Side-chain replacements in a minibinder for a SnoaL-like polyketide cyclase

The target is a SnoaL-like polyketide cyclase from Thiodiazotropha.

Target sequence: MQTPSEIVREWFDRVWNNGEAEFIDVGLAECCELTGLTPQPIQSPSDFHQFHQMMNNLFEDIHVEIDHIMESGESCSGVVTVTGTHRQSGRAIQFQSSFFGRIEEGKICHAINLTDYLSVLVQIGALPADAVEKGLAGESAL

Starting binder sequence: HRRSSEAVRELRRSSREAVDQLLNAPSDERARIIERFVDAFERQLKDAPSDEESRALKDVAAYYFFYLAFGVDYDDPEEKRLLRRFLAAARS

A model of the two together, with the target as the first chain:
């Protein structure tokens, strides 16, 4: 009924932009595998609920804008821009993430995320603004 | 094994609480909150009855290090040192 891209658009809109945590149980397969968001894979709606709650506790006003999206067969891929406010520091953040997701029976069952956490770490002050330049020059980051 | 041990469940709970406490703590209490949590984790590792339990505790710690890192005040050298101490214990 819904296309993969319609499912993914609804996922970002409801789960992140509108903060509808209950939609996690609708949008994710009971057994799933989402990588690139946390140190270990997210493998269930329960795992995603924890991630979602923790990120909303640490960041305010999380918003996801889809920059590009495309689909082929059961798969959907794209790039998003994420914005929000880091609660501890009060700093605004903006970064991109790319994803490749697979849809089965109207649910997200598998996804690979490439999240620009380096940019986030610089923006929240965990790394200096010139961390990448230091690395390219062969200087210690710490 | 099929179910998490009591120590592993306690670490998950206390890790979530530490993140939540950091969000609401006055600035002069933050380092103490982190230190108590790190002290407790190091004690749990010392008291672990097996290598299997020790590894399970470290896996949980590595997972929650990710969240703690977003809660720490990086302008505070003491909070940074405590975060590094936590990571070192998790990787030991």
């Amino acid at each position: 009924m819904q296309t993969p891209s319609e499912i993914v658009r609804e996922w970002f809109d409801r789960v992140w932009n509108n903060g509808e945590a209950e939609f996690i149980d609708v949008g994710l397969a009971e057994c799933c595998e989402l990588t690139g968001l946390t140190p270990q894979p997210i493998q269930s709606p329960s795992d995603f609920h924890q991630f979602h709650q923790m990120m909303n506790n640490l960041f305010e006003d999380i918003h996801v804008e889809i920059d590009h999206i495309m689909e082929s067969g059961e798969s959907c891929s794209g790039v998003v821009t994420v914005t929000g406010t880091h609660r501890q520091s009060g700093r605004a953040i903006q970064f991109q993430s790319s994803f490749f997701g697979r849809i089965e029976e109207g649910k997200i069952c598998h996804a690979i995320n490439l999240t620009d956490y380096l940019s986030v770490l610089v923006q929240i002050g965990a790394l200096p603004a010139d961390a990448v330049e230091k690395g390219l020059a062969g200087e210690s980051a710490l | 094994h099929r179910r998490s041990s009591e120590a592993v469940r306690e670490l998950r709970r206390s890790s979530r609480e530490a993140v939540d406490q950091l969000l609401n703590a006055p600035s002069d209490e933050r380092a103490r909150i982190i230190e108590r949590f790190v002290d407790a984790f190091e004690r749990q590792l010392k008291d672990a009855p097996s290598d299997e339990e020790s590894r399970a505790l470290k896996d949980v710690a590595a997972y929650y290090f990710f969240y703690l890192a977003f809660g720490v005040d990086y302008d505070d050298p003491e909070e940074k040192r405590l975060l590094r101490r936590f990571l070192a214990a998790a990787r030991s």

Every structure and outcome here is a computed prediction, and none comes from measurement.

Q: Which direction does predicted binding move with Y63->N in the binder?

A: Upward. On the binder's third helix, Y63 rests against target T38 and Q50. The smaller asparagine instead meets target Q40 and hydrogen-bonds to its backbone. Binder D59 also reaches Q40, while binder F66 and Y67 settle against T38. A short amide plausibly suits this target loop by pairing with its backbone and leaving room for neighbouring rings. This mutant becomes the working design.

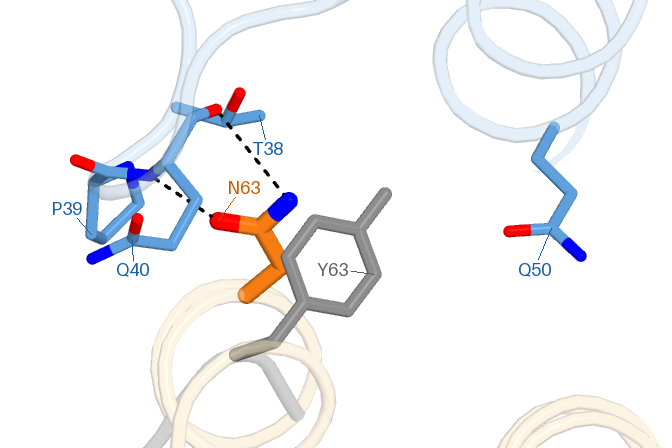
Y63->N beside target T38, P39, Q40 and Q50, with the old side chain gray, the new one orange and target residues blue. Here and below, any dashes link polar atoms that lie close in one sampled model; the text goes by what most predictions agree on, which may be fewer bonds.

Q: Is D20->E predicted to give the target a stronger partner than the working design?

A: No, an equivalent one. D20, on the binder's first helix, hydrogen-bonds to target N57, whereas the longer glutamate only brushes target Q53 and N57. That bond seems to contribute little. D20 stays.

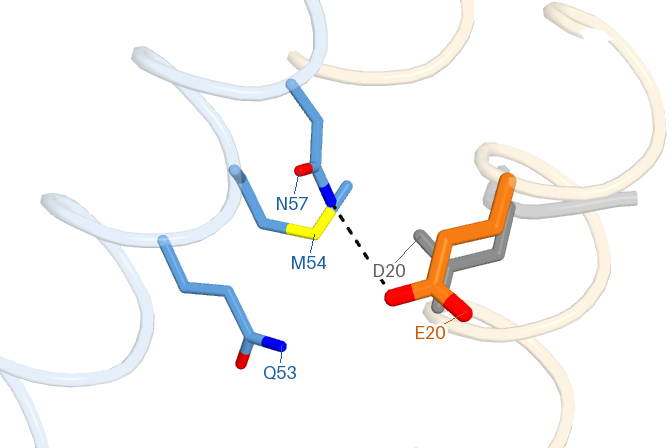
D20->E beside target Q53, M54 and N57.

Q: True or false: the V19->R + A62->D + V72->K mutant is predicted to bind less tightly than the working design.

A: True, far less tightly. Binder V19, on the first helix, lies against target M54 and L58. Binder A62, on the third, grazes target P39 and Q40, and binder V72, in a loop, grazes target Q88. The mutant cannot be placed reliably, so its contacts are unknown. A charge facing hydrophobic M54 and L58 is a reasonable suspect, but all three replacements add charges. None is kept.

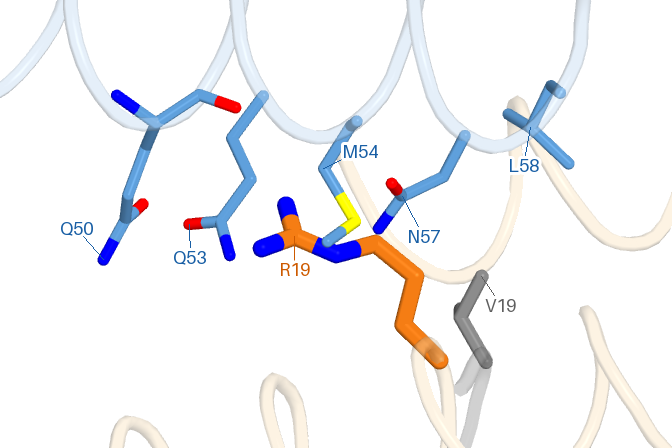
V19->R near target M54, N57 and L58, with the mutant laid onto the earlier design's pose.

Q: Following R30->K + Y64->F + V72->K, how does modelled binding compare with that of the working design?

A: It is far worse. Phenylalanine lacks the hydroxyl of binder Y64, and this third-helix position loses its hydrogen bond and packing with target Q50. Binder position 30, on the second helix, loses a faint contact with target Q88, while position 72 keeps one. The binder shifts: its R16 forms a salt bridge with target D47, its V19 moves from target M54 to Q50, and its D20 and L23 leave target N57. The hydroxyl may help hold the pose, though its effect is not isolated. The working design stands.

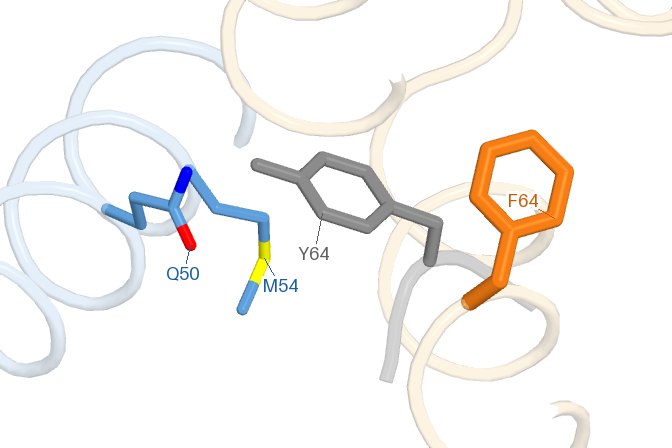
Y64->F beside target Q50 and M54.

Q: Does Y74->K cost us anything in predicted binding?

A: Yes, a great deal. In the binder's loop, Y74 leans on target A126, while lysine merely skims target Q88. The pose shifts again, with the first helix giving up the same contacts with target M54 and N57. The ring may anchor this end of the interface in a way a flexible, charged chain cannot. Y74 stays.

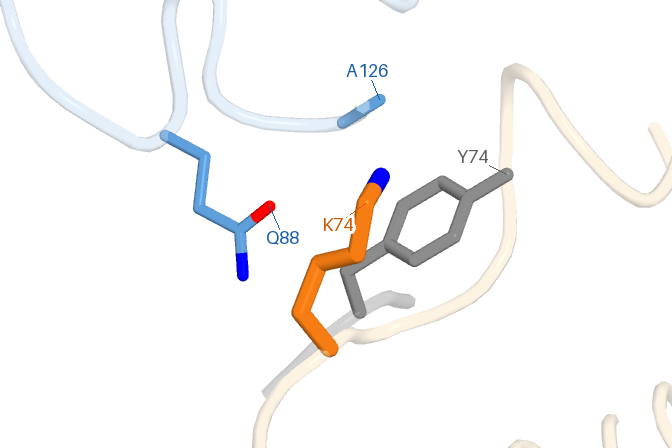
Y74->K near target Q88 and A126, with the old binder laid onto the new pose.

Q: How does the N63->T + F66->W + Y67->I mutant compare with the working design in expected affinity?

A: It falls far short. All three sit on the binder's third helix. Threonine loses the backbone bond to target Q40, and tryptophan keeps target P39 and Y117 but loses T38. Where binder Y67 spans target T38, F51, M54, M55 and L58, isoleucine reaches only M54. Underfilling that largely hydrophobic patch probably hurts, although the blame cannot be apportioned. All three are dropped.

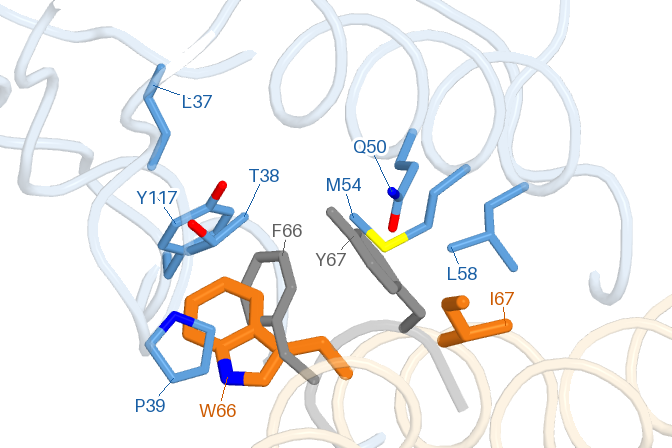
F66->W + Y67->I among target T38, P39, M54, L58 and Y117.

Q: Which way does computed binding move with F66->V?

A: Downward. Binder F66 covers target T38, P39 and Y117, and valine retains only P39. Both side chains are hydrophobic, so the ring's reach and broad face appear to be what matter. F66 stays.

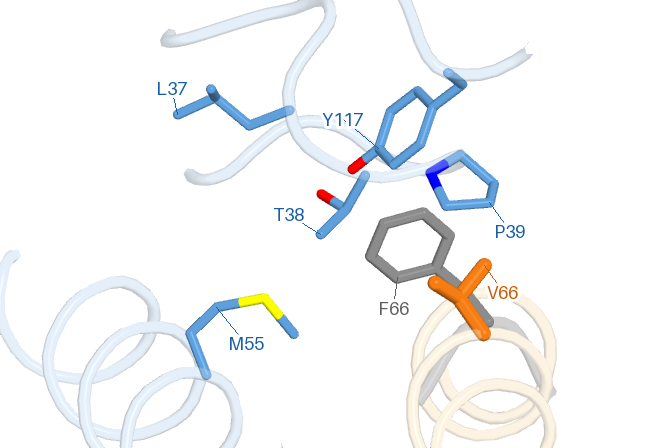
F66->V beside target T38, P39 and Y117.

Q: Should we expect R16->S to give the target a stronger partner?

A: No, an equivalent one is predicted. R16, on the binder's first helix, only skirts target Q50, Q53 and M54, and serine still brushes Q50 and M54. The long, charged chain evidently does little in this pose. The working design keeps R16.

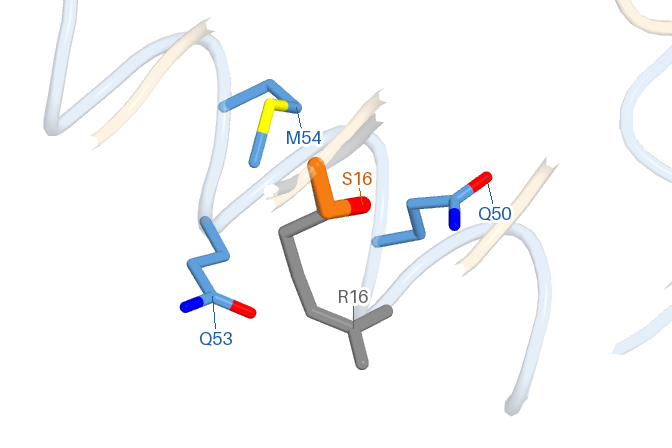
R16->S beside target Q50, Q53 and M54.

Q: True or false: Y67->N + D73->H + Y74->V loosens predicted binding.

A: True, and by a wide margin. The binder loses the ring that fills the patch around target F51 and M55, along with the ring on target A126. Its loop residue D73, which lies against target Q88, changes too. No trustworthy arrangement of the complex emerges, so lost aromatic packing is only a likely explanation. Nothing carries forward.

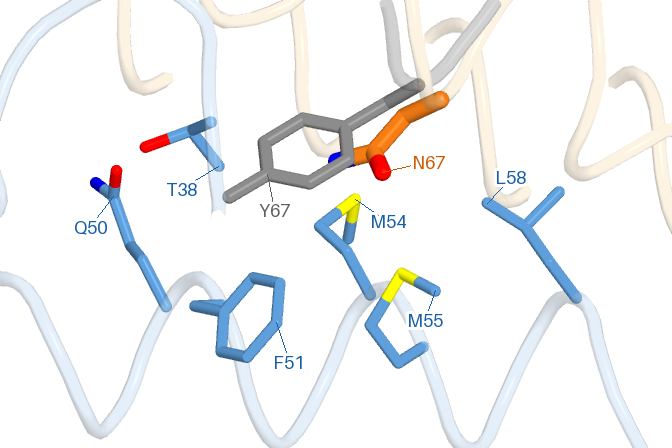
Y67->N near target F51, M54, M55 and L58, with the mutant laid onto the earlier design's pose.

Q: After A62->V + F70->Y + V72->I, how does the binder compare with the working design?

A: It is predicted to bind comparably. F70, late in the binder's third helix, nestles among target L58, F59, Y117, V120 and I124. Tyrosine trades Y117 and V120 for M55 and preserves a backbone hydrogen bond with target H86. Binder V62 presses on target P39, while binder I72 hardly meets target Q88 and binder D73 stops packing there. Gains and losses may cancel, and the working design is unchanged.

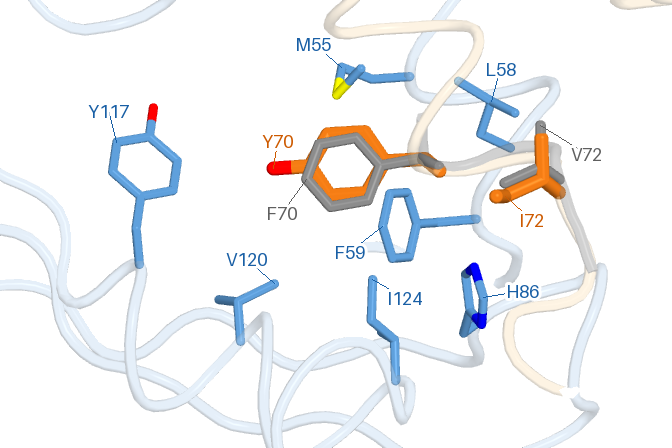
F70->Y + V72->I with target M55, L58, F59, H86, Y117 and I124.

Q: Is there a cost in modelled binding to N63->Y + Y67->F + Y74->E?

A: Yes, a large one. The replacements remove the binder's amide at target Q40, take the hydroxyl off its ring near target M55, and put a charge in place of its ring at target A126. The mutant's placement is too uncertain to read contacts from. Earlier single replacements cast suspicion on positions 63 and 74, without settling the cause. The set is discarded.

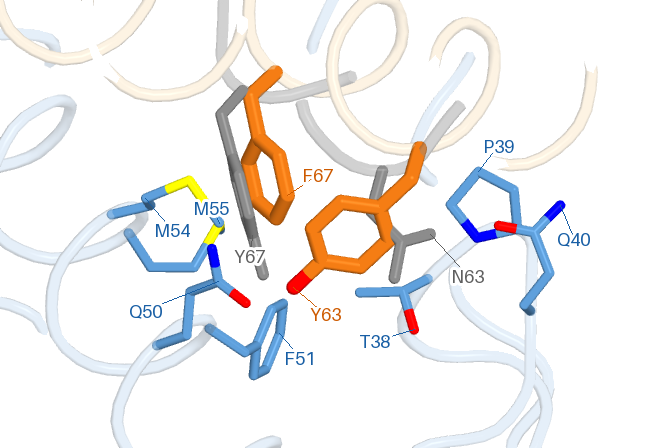
Y67->F + N63->Y with target T38, Q40, F51, M54 and M55.

Q: Where does the R16->A mutant stand against the working design in predicted affinity?

A: It matches closely. Of arginine's light contacts, alanine keeps only target M54, and the bond from binder D20 to target N57 disappears. This supports the reading that neither the arginine nor that bond is essential. R16 remains.

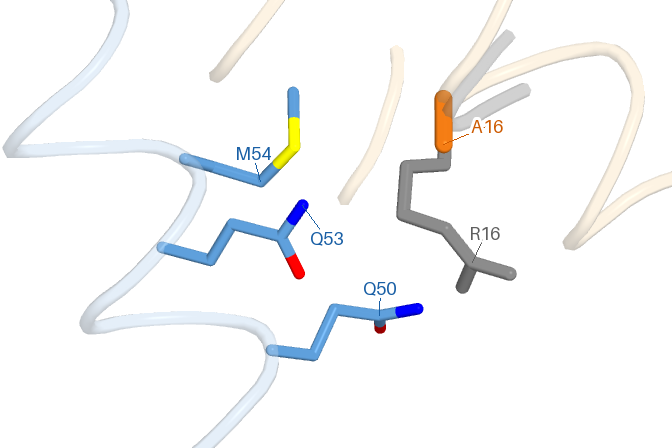
R16->A beside target Q50, Q53 and M54.

Q: In which direction does A62->S + G71->S + Y74->F take predicted binding?

A: Downward. Binder S62 gains a hydrogen bond to target Q40. Binder S71, ending the third helix, brushes target L58 and Q88 as glycine does, and binder F74 still rests on target A126. Elsewhere, though, binder L23 loses target L58 and binder Y67 loses target M55. That lost hydrophobic packing may outweigh the new bond, but which replacement causes it is unclear. None is adopted.

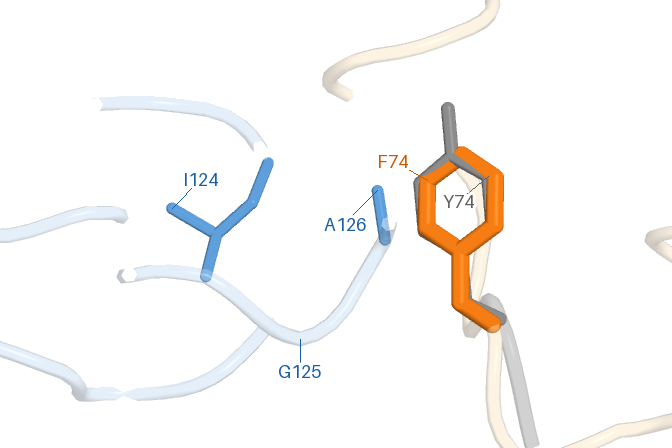
Y74->F beside target I124, G125 and A126.

Q: Does Y67->R make a stronger predicted partner for the target?

A: No, a much weaker one. Arginine holds on to target M54 but gives up T38, F51, M55 and L58. Binder Y64 also loses its bond to target Q50, and binder V19 and F66 come off target M54 and T38, respectively. A charged tip is presumably a poor match for this oily surface, and the disturbance appears to spread. Y67 stays.

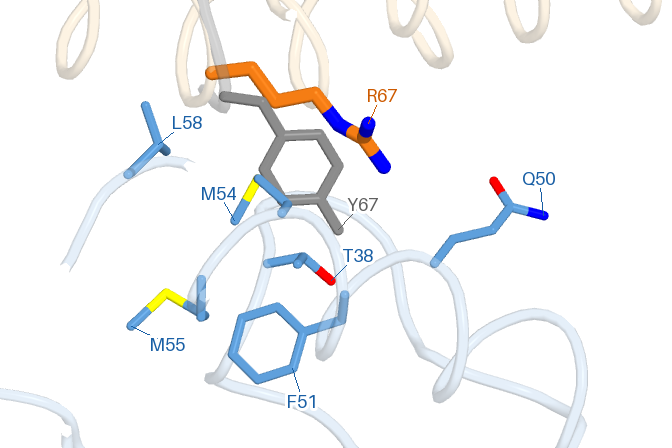
Y67->R among target T38, F51, M54, M55 and L58.

Q: True or false: the R12->K mutant is expected to bind less tightly than the working design.

A: False; predicted binding is roughly equal. At this position on the binder's first helix, both side chains are positive and both only graze target Q50, so little changes. The replacement is not taken up.

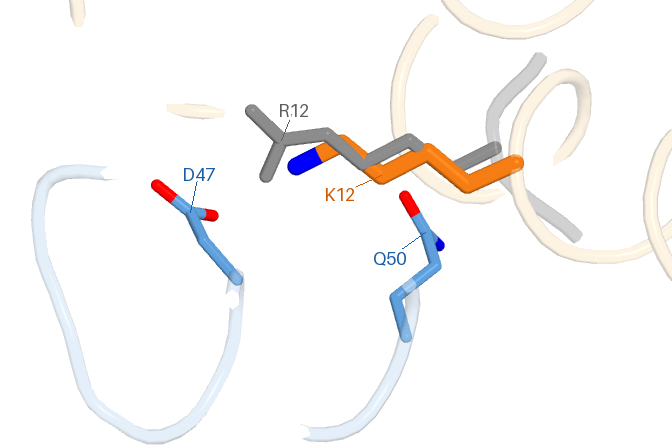
R12->K near target D47 and Q50.

Q: Following Y67->F alone, how does computed binding compare with that of the working design?

A: It is comparable. Phenylalanine keeps tyrosine's contacts with target T38, F51, M54, M55 and L58, suggesting that the ring does the work and the hydroxyl is dispensable. The earlier loss with N63->Y + Y67->F + Y74->E therefore more likely involves the other two replacements. Y67 is retained.

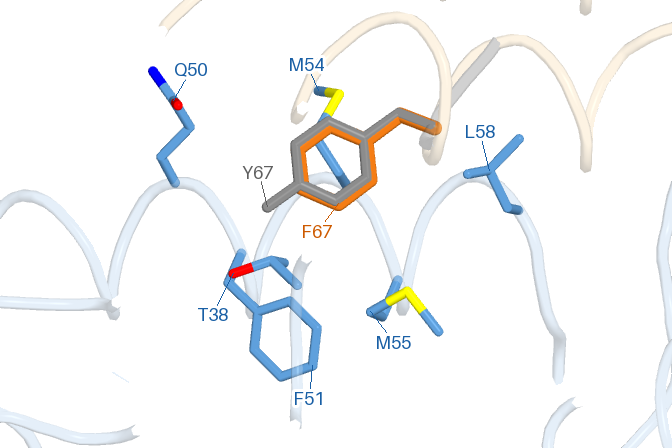
Y67->F among target T38, F51, M54, M55 and L58.

Q: Does A62->S by itself cost us any predicted binding?

A: No, it holds. Like alanine, serine sits at the fringe of target P39 and Q40, this time without a hydrogen bond. The decline with A62->S + G71->S + Y74->F thus probably comes from the other replacements or from the combination. A62 stays.

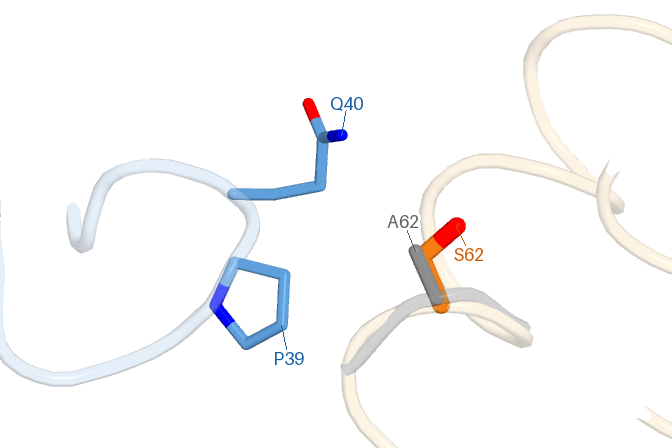
A62->S beside target P39 and Q40.

Q: How does the R12->S + V19->I + A62->V mutant compare with the working design in expected affinity?

A: It outperforms it. Binder V62 packs against target P39, which alanine scarcely reaches. Binder I19 keeps target M54 but not L58, and binder S12 has no lasting contact. The bond from binder D20 to target N57 goes, as does binder F70's contact with target V120. A snugger hydrophobic fit at the proline is an appealing explanation, but A62->V also appears in an earlier mutant with no net gain, so it cannot take sole credit. All three enter the working design.

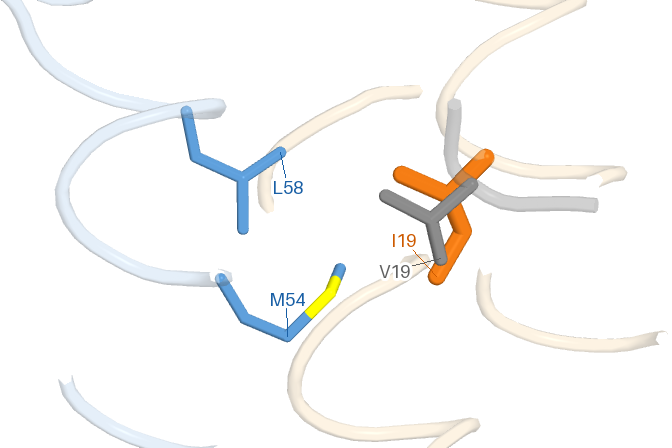
V19->I beside target M54 and L58.

Q: Which direction does predicted binding move from this working design with N63->R + A69->T + D73->E?

A: Downward. Binder R63 loses the backbone bond to target Q40 and only brushes Q40, P41 and Q50. Binder D59 and Y67 come away from target Q40 and T38, respectively. Binder T69, on the third helix, newly grazes target I124, and binder E73 keeps target Q88. Several contacts gained with Y63->N are undone, which points to position 63 without isolating it. These replacements are left out.

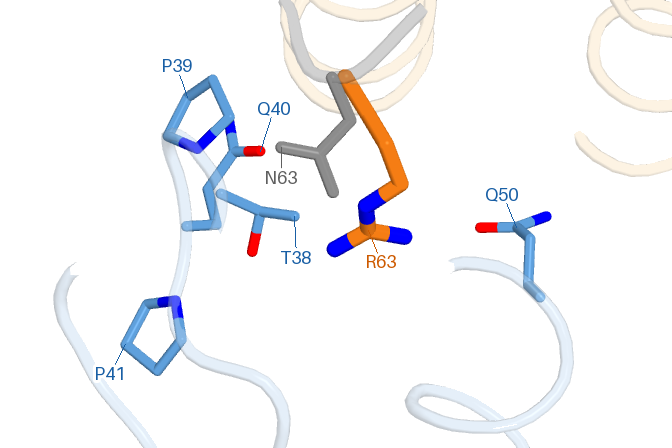
N63->R near target T38, Q40, P41 and Q50.

The best design overall carries R12->S + V19->I + A62->V + Y63->N. It is predicted to bind far better than the starting binder, and its interface is modelled with confidence.

Final binder sequence: HRRSSEAVRELSRSSREAIDQLLNAPSDERARIIERFVDAFERQLKDAPSDEESRALKDVAVNYFFYLAFGVDYDDPEEKRLLRRFLAAARS

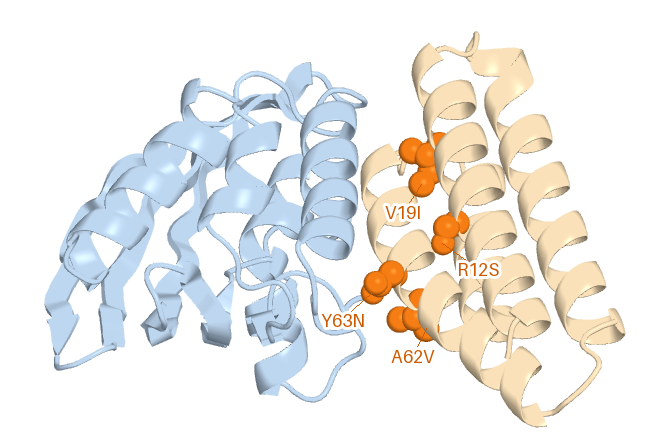
The whole final complex, with the target pale blue, the binder pale orange and the side chains that differ from the start as orange spheres.

Against this target, the predictions favor aromatic rings along the binder's third helix. Position 67 takes tyrosine or phenylalanine to cover target F51, M54, M55 and L58. Binder F66 bridges target T38, P39 and Y117, and a ring at binder position 70 meets target L58, F59 and I124. Beside them, the favored residue at binder position 63 is asparagine, which bonds to the backbone of target Q40. Binder Y74 is worth keeping against target A126, as is binder Y64 at target Q50, though the evidence for Y64 comes only from a combined mutant.

The predictions also favor modest hydrophobic side chains facing target M54 and P39, here binder I19 and V62, whose benefit is seen together with S12. Binder positions 12, 16 and 20 tolerate the replacements tried. The changes to avoid are a positive charge at binder position 67 or 74, a small side chain in place of the ring at 66 and probably at 67, and a long or bulky residue at 63.